Reading an antibody interface with a YheE family protein

The target is a YheE family protein from Bacillales, possibly a single domain of it, and the binder is an antibody Fv. Every structure and binding effect here is inferred by computation, not observed.

Target: MMTHFTYQPFLSKQTRRREYRISFFYKGQLYNGIYHYDGQIDWDERPDEADIKKLTTQVHEFMLFHVYDA

Starting design: VH: QVQLQQSGAELVKPGASVKLSCKASGYEFDISVMHWVKQRPGQGLEWIGEIDPEDGDTNYNQIFEGKATLTVDKSSTTAYLQLSSLTSEDSAVYYCARSFGALGFLHYWGQGTSVTVSS VL: DIVMTQSPSSLTVTAGEKVTMTCKSSQSLLDKKTGLNRLTWYQQIPGQPPKLLIYWDDQRKSGVPDRFTGSGSGTDFTLTISSVQAEDLAVYYCQNSYNGTITFGVGTKLELK

Computed backbone of the complex, before any changes:
Amino acid sequence: MMTHFTYQPFLSKQTRRREYRISFFYKGQLYNGIYHYDGQIDWDERPDEADIKKLTTQVHEFMLFHVYDA
Amino acid sequence: QVQLQQSGAELVKPGASVKLSCKASGYEFDISVMHWVKQRPGQGLEWIGEIDPEDGDTNYNQIFEGKATLTVDKSSTTAYLQLSSLTSEDSAVYYCARSFGALGFLHYWGQGTSVTVSS
Amino acid sequence: DIVMTQSPSSLTVTAGEKVTMTCKSSQSLLDKKTGLNRLTWYQQIPGQPPKLLIYWDDQRKSGVPDRFTGSGSGTDFTLTISSVQAEDLAVYYCQNSYNGTITFGVGTKLELK
Repeated sequence: MMTHFTYQPFLSKQTRRREYRISFFYKGQLYNGIYHYDGQIDWDERPDEADIKKLTTQVHEFMLFHVYDA
Repeated sequence: QVQLQQSGAELVKPGASVKLSCKASGYEFDISVMHWVKQRPGQGLEWIGEIDPEDGDTNYNQIFEGKATLTVDKSSTTAYLQLSSLTSEDSAVYYCARSFGALGFLHYWGQGTSVTVSS
Repeated sequence: DIVMTQSPSSLTVTAGEKVTMTCKSSQSLLDKKTGLNRLTWYQQIPGQPPKLLIYWDDQRKSGVPDRFTGSGSGTDFTLTISSVQAEDLAVYYCQNSYNGTITFGVGTKLELK
């Protein structure tokens, strides 16, 4: 389960859309990245391949719940 | 609560144009791409295109280019679908539907607007 | 454009039966950056607009019953209903959203005997 999830909006110069700087802890590790307008995540440090689907899915569900479906 | 309220049924003559509306409420209009989908009676779904309300940028299914025009009015949080040069092939129910951002899955749908083209 | 092929075109089953329907894309829908398939399932009950069931091939939308399960492998996707109920009678559509163009399958109609 993700803890301390934060998301900070910014206007992307590349896409000219609102995108989000995200940060959270998962199993004691800190993750950072950019959540893009099309739902892609650019991770500051790419997670293990075994975890990347799970982390991406949990971030998207957080964004759906708190940003898009709020 | 998110709502997409579409305009009422249209009975129109061949060769005319019609403009359908989709009023969005319950969310920030600019945050999500609006899509339009056609469904002829007893048939499947055809994607018409999408419009980003932030800047009015559109992306059309090729088969609807020249037929469909998508616009938005930010001040009234309303999306529009204009259909030109109507024929019987345009008789269908037309849905507006909202994706989250540009994710491309259609989370909320309007109730649909029936367009009937008759001589 | 990516062609979405659904099969079968219709299914007739008894209430309580397990149902599986398939959707095949002409190209992989796998987003390698995320490991997610950009494949969506919709349910359309007669006389109603379509309703989102499952996004990214296996993620149930909130409020969708557990009996609905999606799975897939890039080009081959299935929707399974573990025990069909009367309210599940509908047409089911798959949809791709890869590369900014949206295409739908032609649908699978689910009927009761």

H: and L: mark the binder's heavy and light chains, each numbered sequentially, and target residues have no prefix. The heavy chain pairs acidic side chains with Arg17 and Arg18 on a target strand, packs against the loop at Tyr37, and reaches Leu64, Tyr68 and Asp69. The light chain meets Gln40 and the helical surface from Lys53 to Glu61. Each candidate is compared with the parent sequence, the best design so far.

Problem: In CDR-H1, H:Glu28 forms a salt bridge with Arg18, and in CDR-H3, H:Leu103 packs against Asp38 and Gly39. What do H:Glu28Asp and H:Leu103Val do?

Solution: The candidate is a poorer predicted binder and is set aside. It has no reliable modelled placement. Both swaps keep the chemistry but shorten the side chain, so either may fall short of its partner.

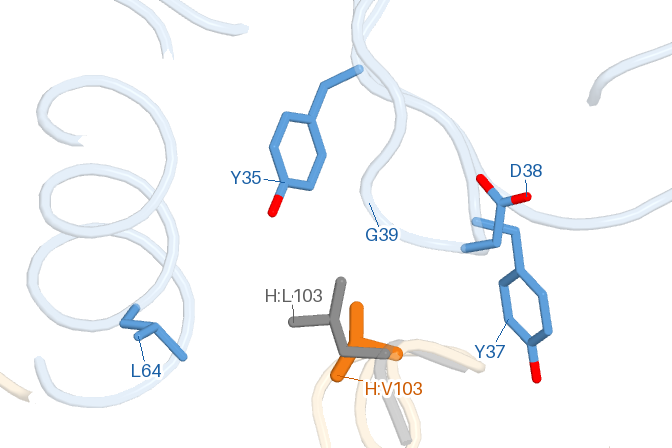
H:Leu103Val near Tyr37, Asp38 and Gly39, with the old side chain gray, the new one orange and target residues blue. The close-ups each come from a single predicted structure, whose polar contacts are dashed; some don't hold up in repeat predictions, and the text doesn't count them.

Problem: In CDR-H3, H:Phe100 rests on Leu64 and Tyr68, while H:Ala102 lies against Tyr37 and shares a backbone hydrogen bond with it. How do H:Phe100Asn and H:Ala102His fare?

Solution: Predicted affinity is lower, and the parent stays. The pose is uncertain, but asparagine may suit the nonpolar patch poorly, or histidine may crowd Tyr37.

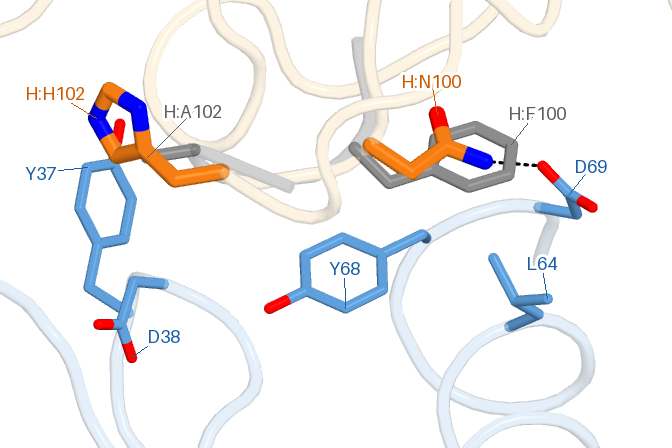
H:Phe100Asn and H:Ala102His with Tyr37, Leu64 and Tyr68.

Problem: In CDR-L1, L:Thr34 grazes Gln40, Ile52, Lys53 and Thr56, and L:Gly35 grazes Lys53. What follows from L:Thr34Pro with L:Gly35Ala?

Solution: This candidate is predicted to bind more weakly and is dropped. No dependable pose emerges. Proline restricts the backbone and removes its hydrogen bond donor, which might distort the loop.

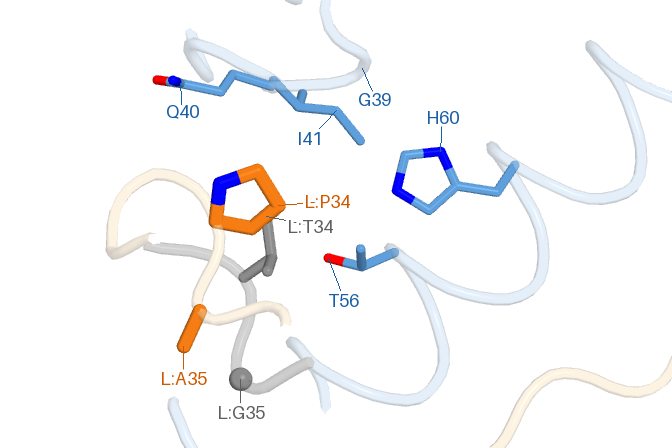
L:Thr34Pro and L:Gly35Ala with Gln40, Thr56 and His60.

Problem: H:Asp30 in CDR-H1 only brushes Tyr37. What does H:Asp30Asn do?

Solution: Predicted affinity is about the same, so the parent stands. The asparagine is equally peripheral, suggesting that this charge matters little. Elsewhere, L:Tyr55 loses a hydrogen bond to Glu61.

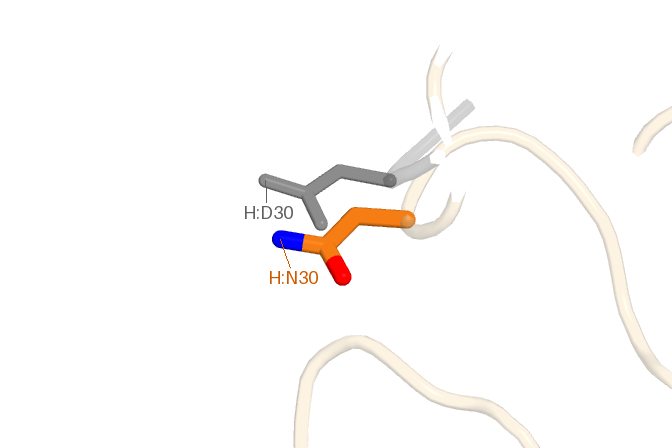
H:Asp30Asn, with no target residue close enough to be drawn.

Problem: L:Lys33 in CDR-L1 makes glancing contact with Gln40, Asp42 and Arg46. What happens with L:Lys33Asn?

Solution: The candidate is a far better predicted binder and becomes the parent sequence. L:Asn33 packs on Gln40 and hydrogen bonds to the Ile41 backbone. Nearby, the L:Lys32 backbone bonds to Arg46, L:Arg38 bonds to the Asp38 backbone, and L:Trp56 meets Gly39. A short, neutral amide probably fits this strand better than a long positive side chain near Arg46, letting the loop settle.

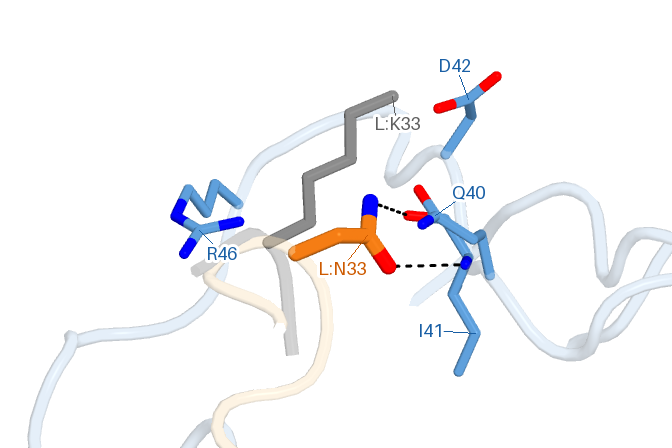
L:Lys33Asn with Gln40, Ile41, Asp42 and Arg46.

Problem: H:Ser32 skims Tyr37 and Tyr68. In CDR-H2, H:Asp52 packs on Arg17 and Tyr37, with a salt bridge to the first and a hydrogen bond to the second. What comes of H:Ser32Leu and H:Asp52Pro?

Solution: Predicted affinity hardly moves, and the parent is kept. The leucine finds no steady partner, and the proline retains only packing on Arg17. L:Asp31 gains packing on Gln40, but H:Val33, H:Glu54 and H:Arg98 lose contacts. The contacts do not explain why these losses cost so little.

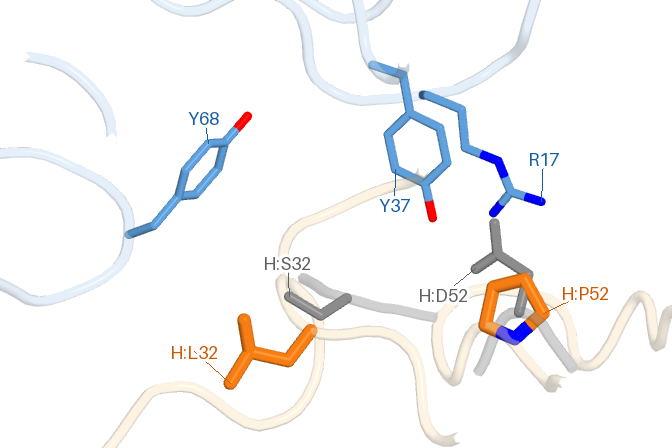
H:Asp52Pro and H:Ser32Leu with Arg17, Tyr37 and Tyr68.

Problem: H:Phe100 now touches Leu64, Tyr68 and Asp69, and L:Asn33 holds Gln40 and the Ile41 backbone. What is the effect of H:Phe100Tyr with L:Asn33Trp?

Solution: Predicted affinity is much lower, so neither swap is kept. The binder cannot be placed with confidence. Tryptophan probably cannot reproduce the close fit of asparagine, though the added hydroxyl at H:100 may also contribute.

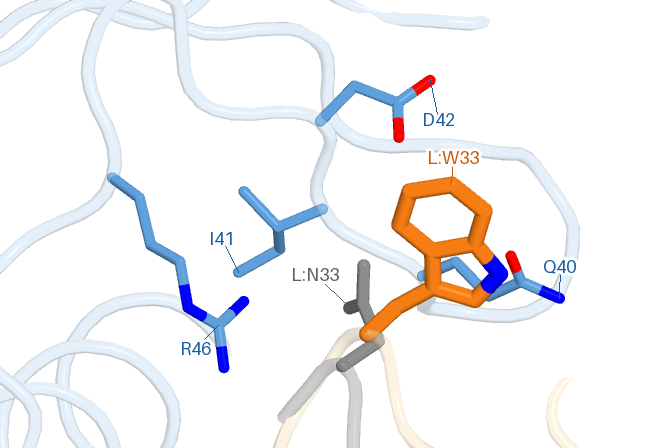
L:Asn33Trp with Gln40, Ile41 and Arg46.

Problem: H:Gly101 in CDR-H3 lies just within reach of Tyr37 and Tyr68, and L:Asp57 in CDR-L2 forms a salt bridge with Lys53. How do H:Gly101Ile and L:Asp57Tyr fare?

Solution: The candidate is predicted to bind far more weakly and is discarded. Its pose is unresolved. Isoleucine may crowd or stiffen the loop, and tyrosine removes a charge that complements Lys53.

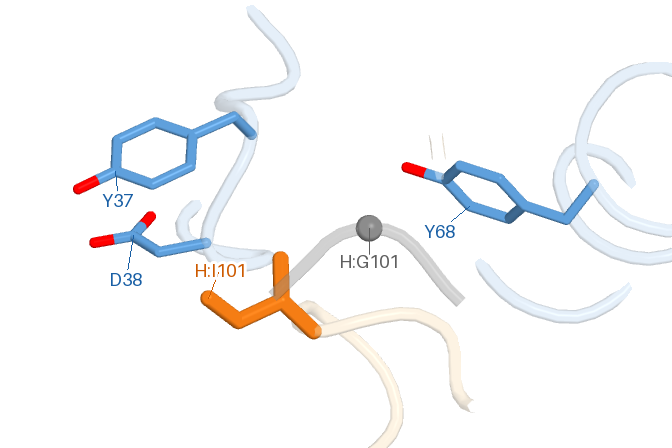
H:Gly101Ile with Tyr37, Asp38 and Tyr68.

Problem: L:Thr34 now packs against Thr56. What does L:Thr34Asn do?

Solution: It gives a poorer predicted binder, leaving the parent in place. The asparagine still touches Thr56 but adds no hydrogen bond. Contacts of H:Phe100 with Asp69, L:Lys32 with Arg46 and L:Trp56 with Gly39 disappear, suggesting a less snug fit in this parent.

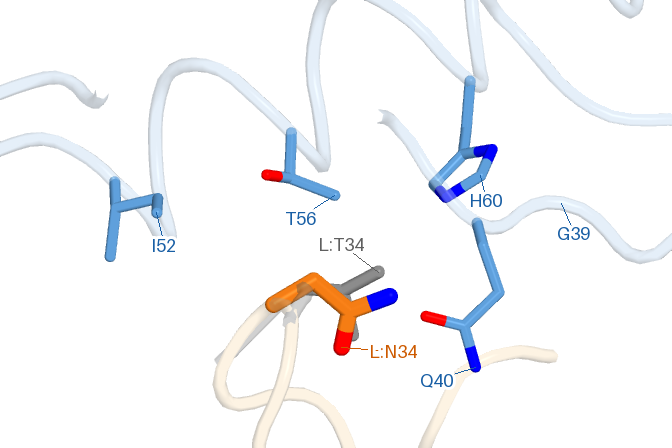
L:Thr34Asn with Gly39, Thr56 and His60.

Problem: In CDR-H1, H:Ile31 packs on Val67 and Tyr68, while H:Ser32 skims Tyr37 and Tyr68. What follows from H:Ile31Phe and H:Ser32Leu?

Solution: Predicted affinity is lower, and the parent remains. The phenylalanine touches Arg18 and Tyr68, and the leucine again lacks a steady partner. H:Arg98 gains a salt bridge with Asp69 and L:Ser62 meets Phe65, but H:Val33 and H:Asp52 stop packing on Tyr37, and H:Glu54 leaves Arg17. The extra bulk may shift the heavy chain.

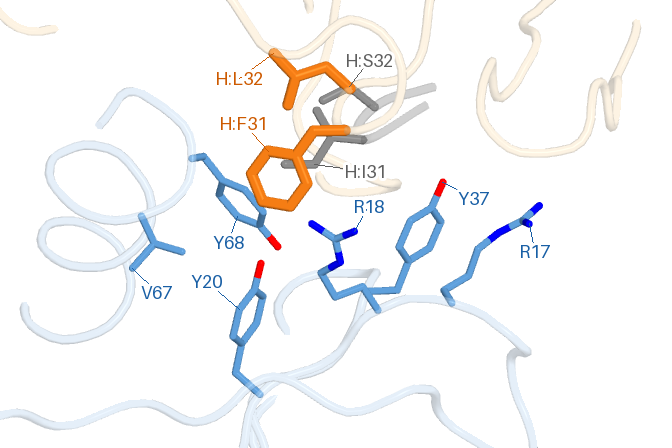
H:Ile31Phe and H:Ser32Leu with Arg18, Tyr37, Val67 and Tyr68.

Problem: H:Asp52 engages Arg17 and Tyr37, and L:Asp57 pairs with Lys53. What happens with H:Asp52Leu and L:Asp57Arg?

Solution: This is a far poorer predicted binder and is not kept. No trustworthy pose is found. Arginine would face the like charge of Lys53, a plausible cause given that an earlier candidate tolerated losing H:Asp52, although leucine could also fit badly.

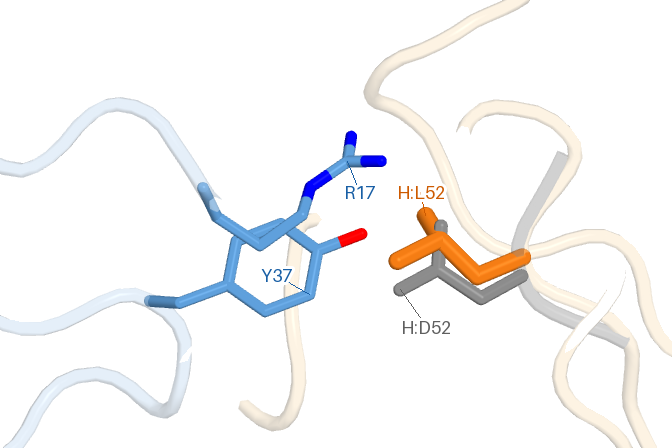
H:Asp52Leu with Arg17 and Tyr37, the variant overlaid on the parent's pose.

Problem: H:Phe100 contacts Leu64, Tyr68 and Asp69, while L:Gly35 just reaches Ile52 and Lys53. What do H:Phe100Ala and L:Gly35Leu do?

Solution: The candidate is predicted to bind more tightly and becomes the parent sequence. H:Ala100 keeps only the Tyr68 contact, L:Leu35 packs on Ile52, and H:His107 gains a hydrogen bond to Asp69. Leucine may supply useful nonpolar contact, and alanine may let CDR-H3 adjust. Their shares cannot be separated, but the aromatic ring is dispensable here.

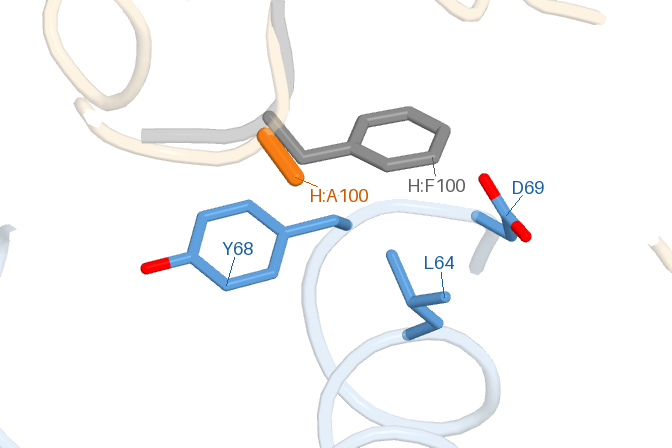
H:Phe100Ala with Leu64, Tyr68 and Asp69.

Problem: H:Ala102 has its packing and backbone bond with Tyr37, and L:Thr34 rests on Thr56. How do H:Ala102Asp and L:Thr34Asn fare?

Solution: Predicted affinity is higher, and both swaps pass into the parent sequence. H:Asp102 preserves the Tyr37 contacts. L:Asn34 packs on Thr56, bonds to it through its own backbone, and hydrogen bonds to His60 and the Gly39 backbone. The same swap lowered predicted affinity in the earlier parent, so this link between strand and helix probably depends on context, perhaps L:Leu35 or the CDR-H3 swaps. Neither swap can take sole credit.

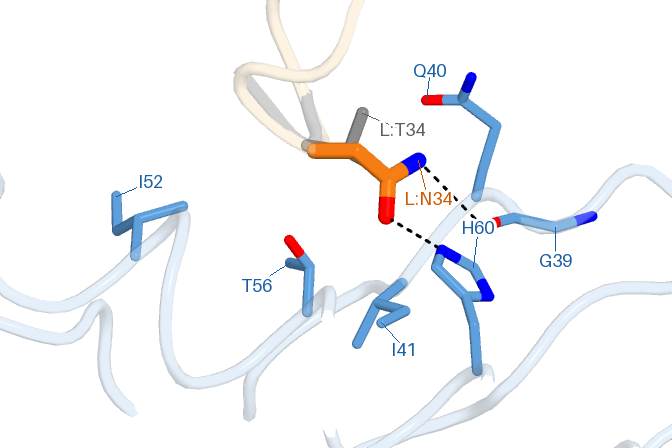
L:Thr34Asn with Gly39, Thr56 and His60.

Problem: Framework residue L:Tyr55 packs on Leu64, and L:Asp58 in CDR-L2 forms a salt bridge with Lys53. What comes of L:Tyr55Phe and L:Asp58Glu?

Solution: The candidate is predicted to bind about as well as the parent, which is retained. Both contacts survive, suggesting that the ring and the negative charge matter more than the hydroxyl or the exact length.

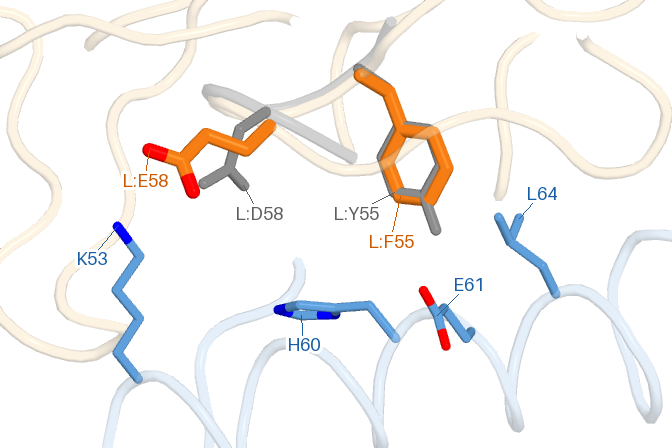
L:Tyr55Phe and L:Asp58Glu with Lys53 and Leu64.

Problem: H:Asp52 still engages Arg17 and Tyr37, and H:Phe105 in CDR-H3 packs on Leu64. What is the effect of H:Asp52Asn with H:Phe105Tyr?

Solution: Predicted affinity is essentially unchanged, and the parent stays. H:Asn52 packs on Arg17 and keeps the Tyr37 hydrogen bond, while H:Tyr105 packs on and bonds to His60. H:Asp57 gains a salt bridge with Arg17, as does H:Arg98 with Asp69, and H:Ile31 meets Arg18. Contacts of H:Glu54 with Arg17, H:Tyr108 with Asp69 and L:Asn34 with Gly39 are lost, so the exchanges may cancel.

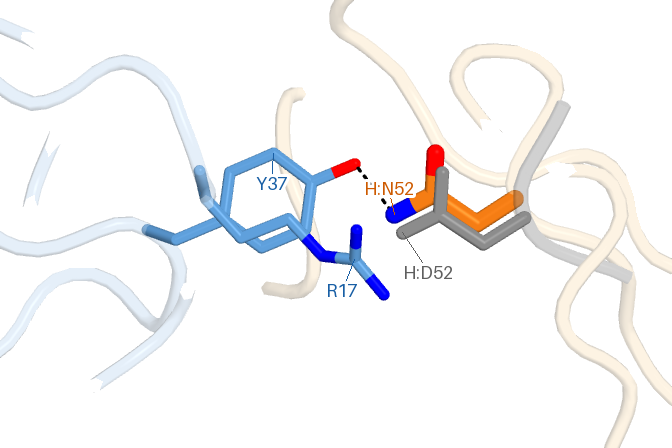
H:Asp52Asn with Arg17 and Tyr37.

The best design carries L:Lys33Asn, L:Thr34Asn, L:Gly35Leu, H:Phe100Ala and H:Ala102Asp. It is a far better predicted binder than the starting design, with a confidently modelled interface.

Final design: VH: QVQLQQSGAELVKPGASVKLSCKASGYEFDISVMHWVKQRPGQGLEWIGEIDPEDGDTNYNQIFEGKATLTVDKSSTTAYLQLSSLTSEDSAVYYCARSAGDLGFLHYWGQGTSVTVSS VL: DIVMTQSPSSLTVTAGEKVTMTCKSSQSLLDKNNLLNRLTWYQQIPGQPPKLLIYWDDQRKSGVPDRFTGSGSGTDFTLTISSVQAEDLAVYYCQNSYNGTITFGVGTKLELK

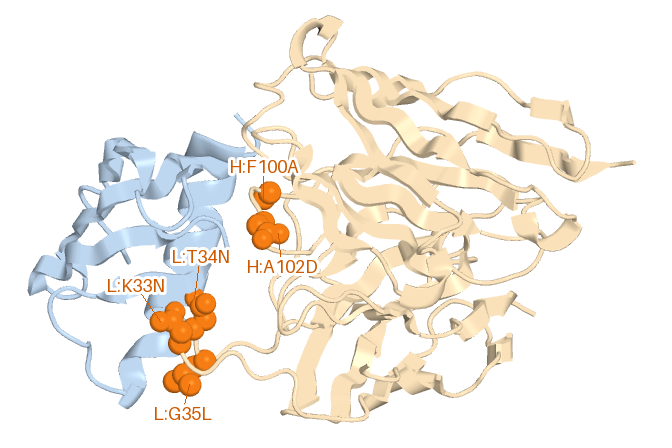
The final complex, with the target pale blue, the binder pale orange and side chains that differ from the start as orange spheres.

The predictions favor a CDR-L1 that fits closely between the target's strand and helix. The clearest preference is asparagine at L:33, bonding to the Ile41 backbone. Leucine at L:35 against Ile52 belongs to a favored pair of swaps, and asparagine at L:34 is favored only in the later context. Lys53 appears to want acidic partners at L:57 and L:58, with either acid tolerated at L:58, while an aromatic ring at L:55 covers Leu64.

On the heavy chain, the predictions favor acidic residues around Arg17 and Arg18, though the charge at H:52 is replaceable. H:102 keeps its backbone bond to Tyr37 as alanine or aspartate, alanine suffices at H:100 beside Tyr68, and H:107 and H:108 offer hydrogen bonds to Asp69.

The disfavored candidates include bulk at L:33, H:31 or H:101, proline at L:34, loss of the acid at L:57, and shortening at H:28 and H:103. Each came with a second swap, so these are tentative things to avoid.